# Nanobody substitutions against 8-oxo-dGTP diphosphatase

The target is 8-oxo-dGTP diphosphatase from Cyclobacteriaceae: MNKIIPVSCAVIFFQDKILAVRRSPQMPLAGFWEFPGGKVEKAESAQQCLQREILEELNLKIQIGNELPLSEHSYIEGITIQLIPFLAQINSGEITLLEHDKYLWLGVNELFEVNWAIADIPIVQYLKENWTELITD

The starting nanobody, numbered sequentially: EVQLVESGGGLVQPGGSLTLSCAASGSTFGSILTAWYRQAPGKKRELVAGIIDSGDTFYMDSVKGRFTISRDNAKNSVYLQMNSLRAEDTAVYYCAALNRIGLEILDYWGQGTLVTVSS

This is the structural model for those sequences.
């Protein structure tokens, strides 16, 4: 038996930059930076999950774009976490930090100026390698 | 920090029933799932059943229809109702949980509770 649990995250871009958020002191790995997102719940798509999570975490309504390469990891035997990143743009709202304690807009040459959580690093590397195609358009 | 404590194991006759309990202490924020594993002597630990924070459940084929997993959020507890027990169900049963913190996943394990099915 292998149970797959999807988790999605949003790579929100604006004016040649992407949004990174910092974990608050109340969170494990406090002070590390990440892409916002969450676990995909029953009866919702990964896109619906992101719209819900981003509204809850940042008070933003987003338009979901292309899916980026996913990754899978089995943390305990028989259960696989599937991390699904999506490009996204802000439709409306102003960033309100309801869970995280800081945010930054990072351009391609600024991506590694912050300490990313380990799980986010492959996404950051993919963005750097494909920036013009994905972000600058 | 999450700590898991199993209880409810014991000796039961074939065809009997037991209810295992997994009590969580600490914050359950970011919970993805709670699952039961079992390990018989000389065998690899195997996934038995799980419950996702959405309420969805899943079971290994050999226990489907006999075992039921459930959750009581008020007590931060997950239960495994085991009916129609067979000798092959004899094992140490472990409760495990996965919590998400951002994109990081942390796993937690209990100490185990022994279930013996014997006439």
């Amino acid at each position: 038996m292998n149970k797959i649990i999807p988790v999605s995250c949003a790579v929100i871009f604006f004016q040649d930059k992407i949004l990174a958020v910092r974990r608050s002191p109340q969170m494990p790995l406090a002070g590390f930076w990440e892409f916002p997102g969450g676990k995909v719940e029953k009866a919702e798509s990964a896109q619906q999950c992101l719209q819900r999570e981003i509204l809850e975490e940042l008070n933003l309504k987003i338009q979901i774009g292309n899916e980026l390469p996913l990754s899978e990891h089995s943390y305990i035997e028989g259960i696989t976490i599937q991390l699904i990143p999506f490009l996204a743009q802000i439709n409306s709202g102003e960033i309100t930090l309801l869970e995280h304690d800081k945010y930054l807009w990072l351009g391609v040459n600024e991506l590694f100026e912050v300490n990313w959580a380990i799980a986010d690093i492959p996404i950051v590397q993919y963005l750097k390698e494909n920036w013009t195609e994905l972000i600058t358009d | 920090e999450v700590q898991l404590v199993e209880s409810g194991g014991g000796l039961v006759q074939p065809g009997g029933s037991l209810t295992l309990s997994c009590a969580a202490s600490g914050s359950t924020f970011g919970s993805i799932l709670t699952a039961w594993y079992r390990q018989a002597p000389g065998k690899k630990r195997e996934l038995v059943a799980g419950i996702i924070d959405s309420g969805d459940t899943f079971y290994m084929d050999s226990v489907k229809g006999r075992f039921t997993i459930s959750r009581d959020n008020a007590k931060n507890s997950v239960y495994l109702q085991m009916n129609s027990l067979r000798a092959e169900d004899t094992a140490v049963y472990y409760c495990a949980a996965l919590n998400r913190i951002g994109l990081e996943i942390l796993d937690y394990w209990g100490q185990g509770t022994l279930v013996t099915v014997s006439s």

All structures and binding effects here are computed, not measured.

## Step 1: I52T/I101L

Q: Binder I52 (CDR2) rests on target I5, and binder I101 (CDR3) on target R23 and P28. Is I52T/I101L a poorer binder than the start, our initial reference?

A: No, it is predicted to be equivalent, so the reference stays. T52 only grazes target K3 and I5, while L101 keeps both partners and adds a backbone hydrogen bond to R23. A loss and a gain may cancel.

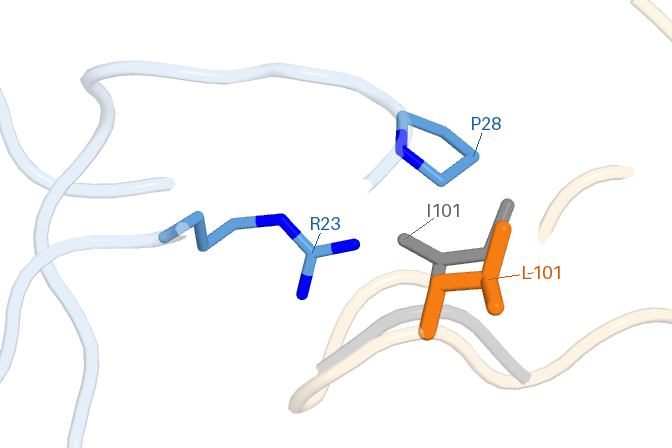
I101L beside target R23 and P28, with the old side chain gray, the new one orange and target residues blue. Each close-up shows one of several predicted models, with close polar atoms joined by dashes; only those that persist from model to model count as bonds in the text.

## Step 2: I101P

Q: Binder I101 lies against target R23 and P28. Would the nanobody bind better or worse after I101P?

A: Worse, the prediction says. No reliable pose emerges, but proline restricts the backbone and may distort CDR3.

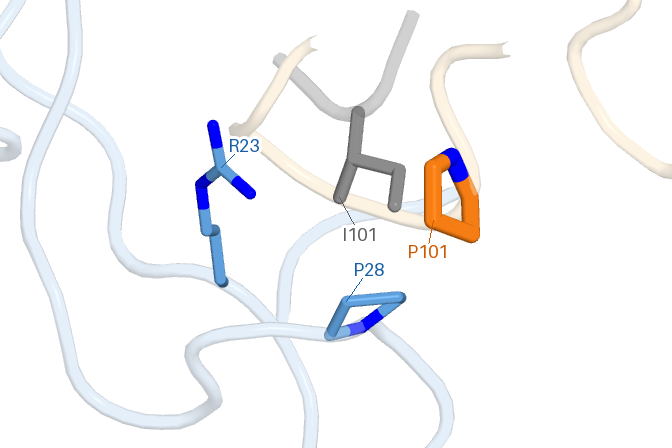
I101P laid onto the reference pose, near target R23 and P28.

## Step 3: G102A/E104L

Q: In CDR3, G102 grazes target R23 and E34, while E104 contacts target L29, A117 and A119 and hydrogen-bonds to the I118 and A119 backbone. Does G102A/E104L improve binding?

A: No, predicted binding is far worse, and the pose is uncertain. Leucine cannot make those hydrogen bonds and alanine may crowd the loop, but their effects cannot be separated.

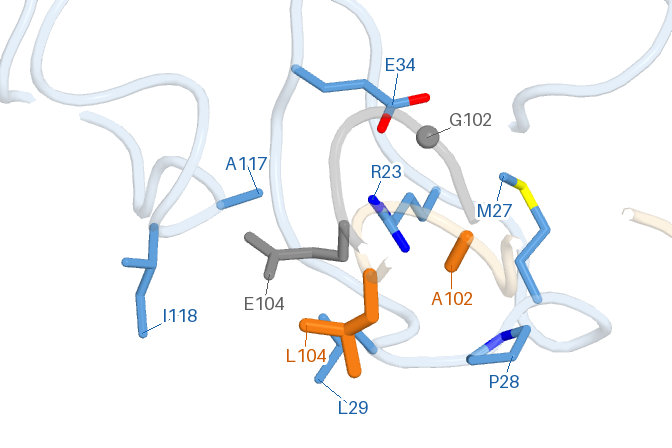
G102A/E104L laid onto the reference pose, near target R23, L29, E34 and I118.

## Step 4: E104D

Q: Binder E104 reaches target L29, A117 and the helix backbone at I118 and A119. Suppose E104D were present. Would the binder be poorer?

A: No, it is predicted to be far better and becomes the reference. D104 keeps the A119 hydrogen bond and gains a salt bridge with target R23. The shorter acid probably places its charge better, outweighing lost packing and the nearby negative charge of target D120.

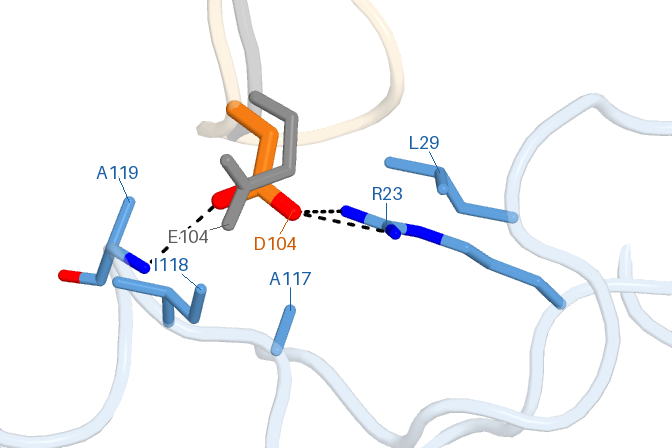
E104D with target R23, L29, A117, I118 and A119.

## Step 5: L106I

Q: Binder L106 (CDR3) has no lasting target contact. Might L106I make this a weaker binder?

A: Yes, a far weaker one by prediction. I106 makes no lasting contact either, but binder F29 loses target M27. Branching nearer the backbone may reshape the loop, though the contacts leave so large a drop unexplained.

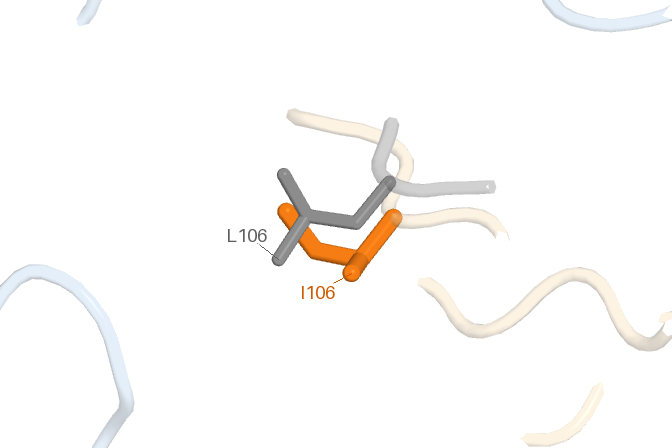
L106I, with no target residue near enough to draw.

## Step 6: S31I/S54D

Q: Binder S31 (CDR1) has no steady target partner, and S54 (CDR2) brushes target E41. Can S31I/S54D be regarded as beneficial?

A: Yes, the pair is predicted to help and joins the reference. I31 still lacks a partner, while D54 packs against target K42 and hydrogen-bonds to its backbone. That may offset repulsion from E41 and packing lost by binder F29 and I32, but neither substitution can be credited alone.

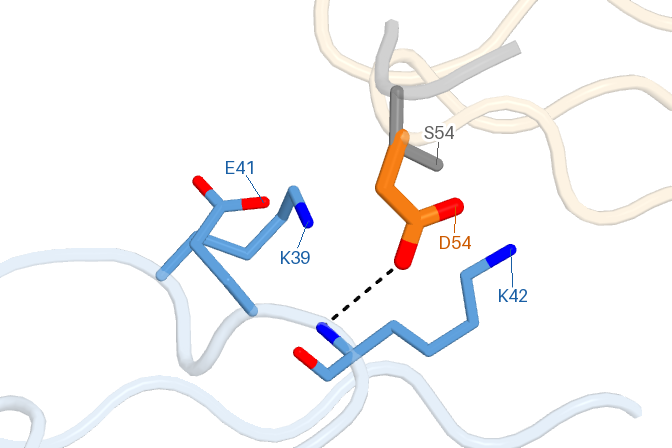
S54D with target K39, E41 and K42.

## Step 7: L98M

Q: Binder L98 (CDR3) sits against target I76. Is the L98M variant a poorer binder than the reference?

A: Yes, it is computed to be far poorer. M98 reaches target I79 and I81 as well as I76, while binder D54 loses its hydrogen bond to target K42. Extra contacts need not help: the longer, flexible chain may fit this hydrophobic patch less well.

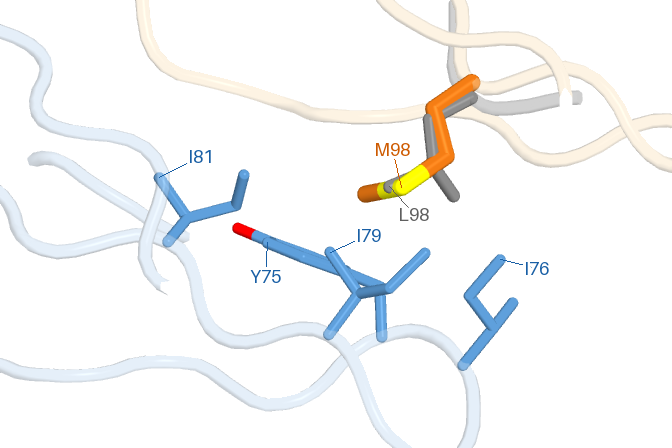
L98M with target Y75, I76, I79 and I81.

## Step 8: F58V

Q: Binder F58 (CDR2) covers target M1, K3 and I79. Would binding be better or worse after F58V?

A: Far worse, as modelled. V58 keeps M1 and K3 but loses I79, and binder D54 loses its hydrogen bond to target K42. Packing gained elsewhere apparently cannot replace the broad aromatic ring.

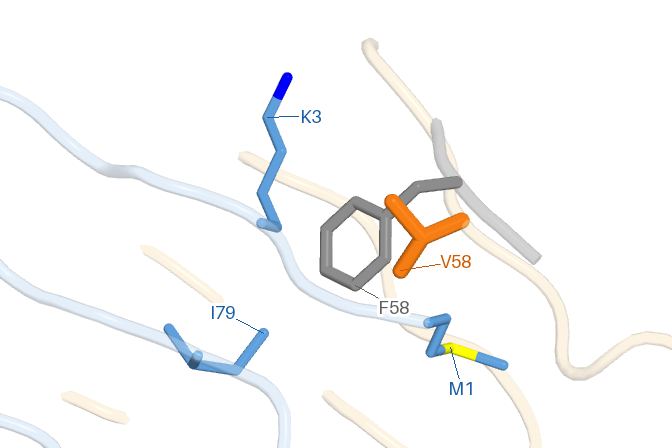
F58V with target M1, K3 and I79.

## Step 9: D104W

Q: Binder D104 pairs with target R23 and hydrogen-bonds to the target's A119 backbone. Does D104W make the nanobody bind better?

A: No, it is expected to bind worse. W104 lies against target L29 and I118 but gives up both polar links, and binder I101 loses its hydrogen bond to R23. Hydrophobic bulk seems a poor trade here.

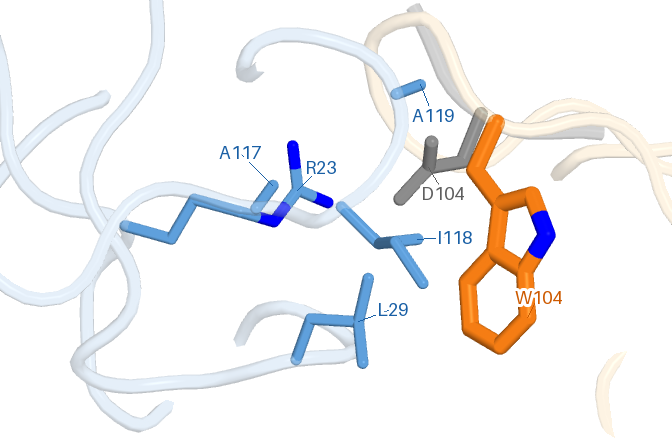
D104W with target R23, L29, I118 and A119.

## Step 10: N99Q

Q: Binder N99 (CDR3) makes no persistent target contact. Suppose N99Q were present. Would the binder become poorer?

A: No, it is predicted to be better, and N99Q is carried forward. Q99 also has no persistent partner, so target contacts do not explain the gain. The longer amide might support the loop's shape.

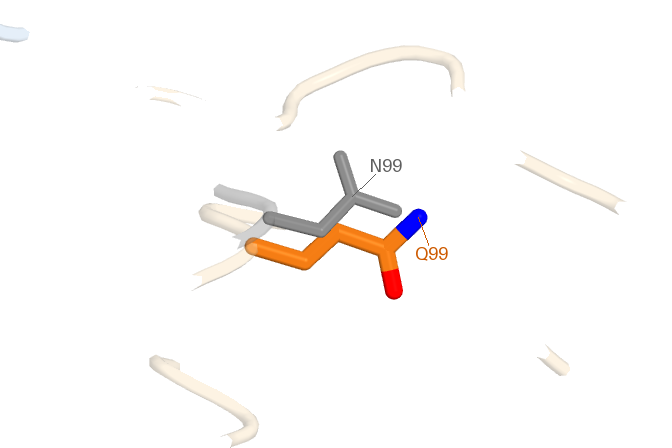
N99Q, with no target residue close enough to show.

## Step 11: G102D

Q: Binder G102 lightly touches target R23 and E34. Could you say whether G102D weakens binding?

A: Yes, predicted binding is much weaker. D102 gains a salt bridge with R23 and a hydrogen bond to target H100, but sits near target E34, E57 and E99. Repulsion and crowding probably dominate, and binder D104 also loses its hydrogen bond to target A119.

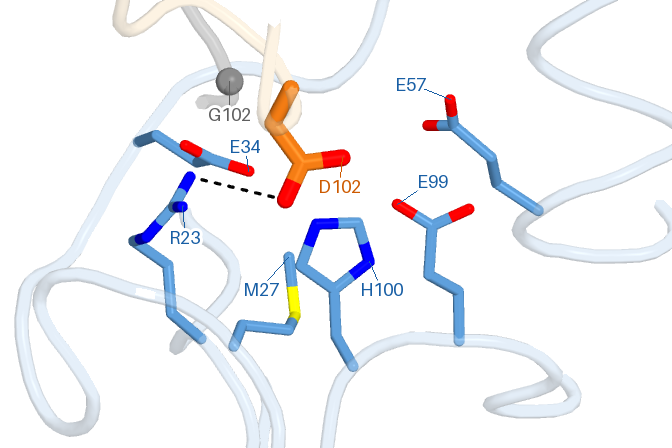
G102D with target R23, E34, E57, E99 and H100.

## Step 12: I32D

Q: Binder I32 (CDR1) leans on target K39. Can I32D be considered beneficial for engagement?

A: No, it is predicted to be detrimental. D32 still touches K39 but forms no salt bridge, so it probably sacrifices nonpolar surface with little in return.

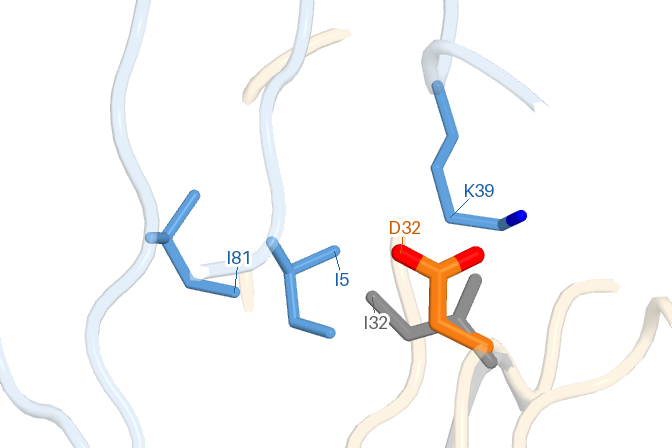
I32D with target I5, K39 and I81.

## Step 13: L103V

Q: Binder L103 (CDR3) nestles against target C9, L83 and D120. Is the L103V variant a poorer binder?

A: Yes, far poorer in the prediction. V103 retains C9 and L83 but no longer reaches D120, suggesting that valine is too short to fill this site.

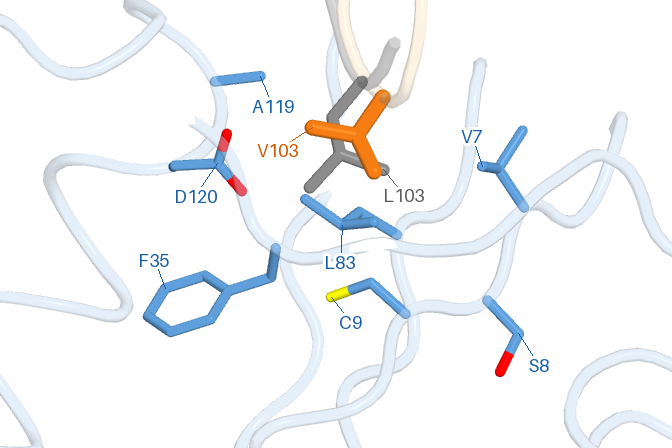
L103V with target C9, L83 and D120.

## Step 14: T28I/I52L

Q: Binder T28 (CDR1) has no stable target contact, and I52 now only skims target K3 and K39. Would binding be better or worse after T28I/I52L?

A: Neither; it is expected to be similar, and the reference stays. I28 finds no partner, L52 packs against target I5 and K39, and binder D54 gains a salt bridge with K39. These contacts apparently bring little net benefit.

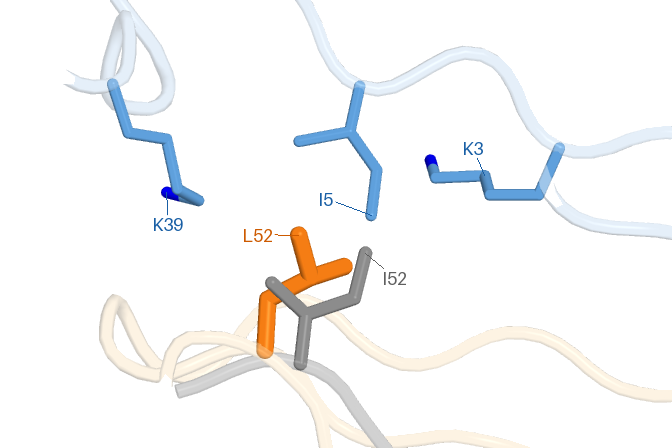
I52L with target K3, I5 and K39.

## Step 15: L33F

Q: Binder L33 (CDR1) contacts target I5 and I79. Does L33F improve binding?

A: No, computed binding is far worse. F33 keeps both partners and adds target I76, so the contacts alone do not explain the drop. The rigid ring may be too bulky for this space.

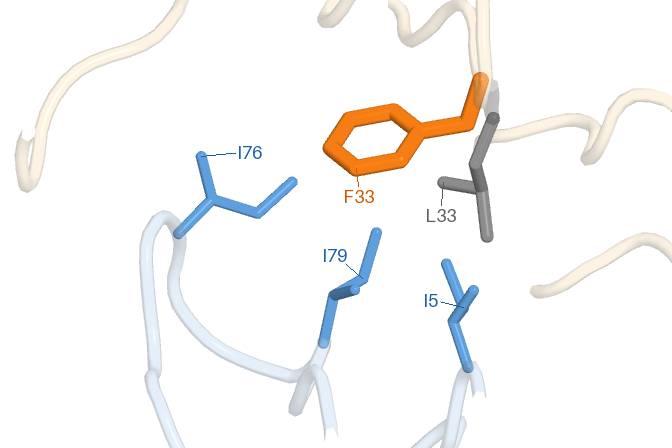
L33F with target I5, I76 and I79.

## Step 16: D54E/D104V

Q: Binder D54 rests on target K42 near E41, and binder D104 holds target R23 and A119. With D54E/D104V, would the binder become poorer?

A: Yes, it is predicted to be poorer. E54 gains a salt bridge with target K39, whereas V104 merely packs against target R23 and L29. Losing D104's polar links is a plausible cause, consistent with D104W, but the pair does not isolate it.

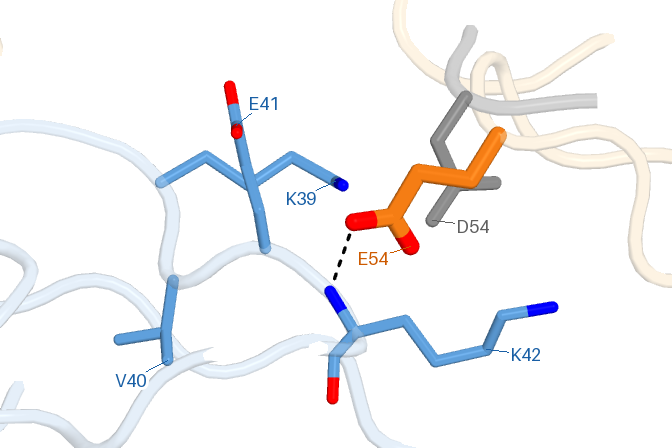
D54E with target K39, V40, E41 and K42.

## Step 17: L98V

Q: Binder L98 touches target I76. Can L98V be regarded as beneficial?

A: No, its modelled effect is detrimental, although V98 still touches I76. Since both shorter valine and longer methionine fall behind, leucine's particular shape probably matters.

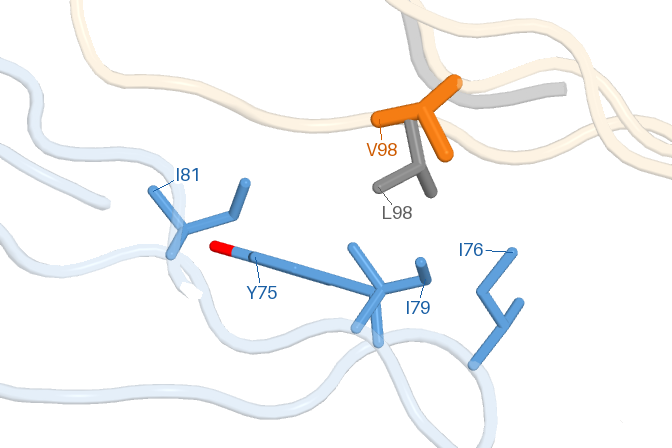
L98V with target Y75, I76, I79 and I81.

## S31I/S54D/N99Q/E104D

The best design carries these substitutions and is predicted to bind far better than the start, with a confidently modelled interface.

Its sequence: EVQLVESGGGLVQPGGSLTLSCAASGSTFGIILTAWYRQAPGKKRELVAGIIDDGDTFYMDSVKGRFTISRDNAKNSVYLQMNSLRAEDTAVYYCAALQRIGLDILDYWGQGTLVTVSS

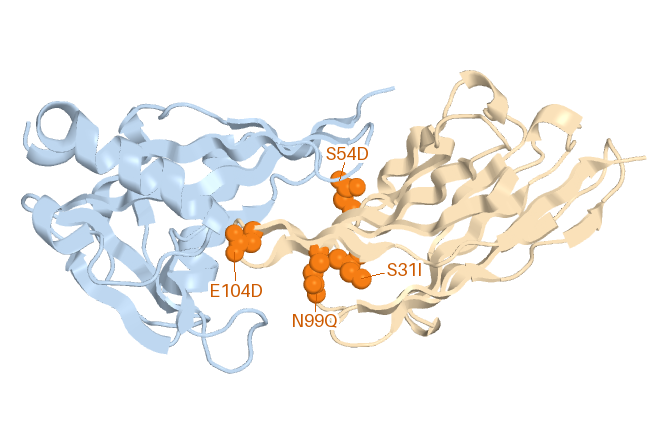
The whole complex, with the target pale blue, the binder pale orange and the S31I/S54D/N99Q/E104D side chains as orange spheres.

## What this target wants from a binder

In CDR3, the predictions favor a short acid at 104 to link target R23 and the A119 backbone, leucine at 103 against target C9 and L83, and glycine at 102. They also prefer Q99 and L106, though neither steadily touches the target.

The target's hydrophobic surface around M1, I5, I76 and I79 favors leucines at binder 33 and 98 and an aromatic ring at 58. Binder Y37, L47, D107 and W109 also pack there, but go untested. Acids at binder 53, 54 and 56 face target K39 and K42, with D54's advantage seen only alongside binder I31.

The predictions argue against proline at 101, aspartate at 32 or 102, hydrophobic residues at 104, and reshaping well-fitted nonpolar side chains, even when that adds contacts.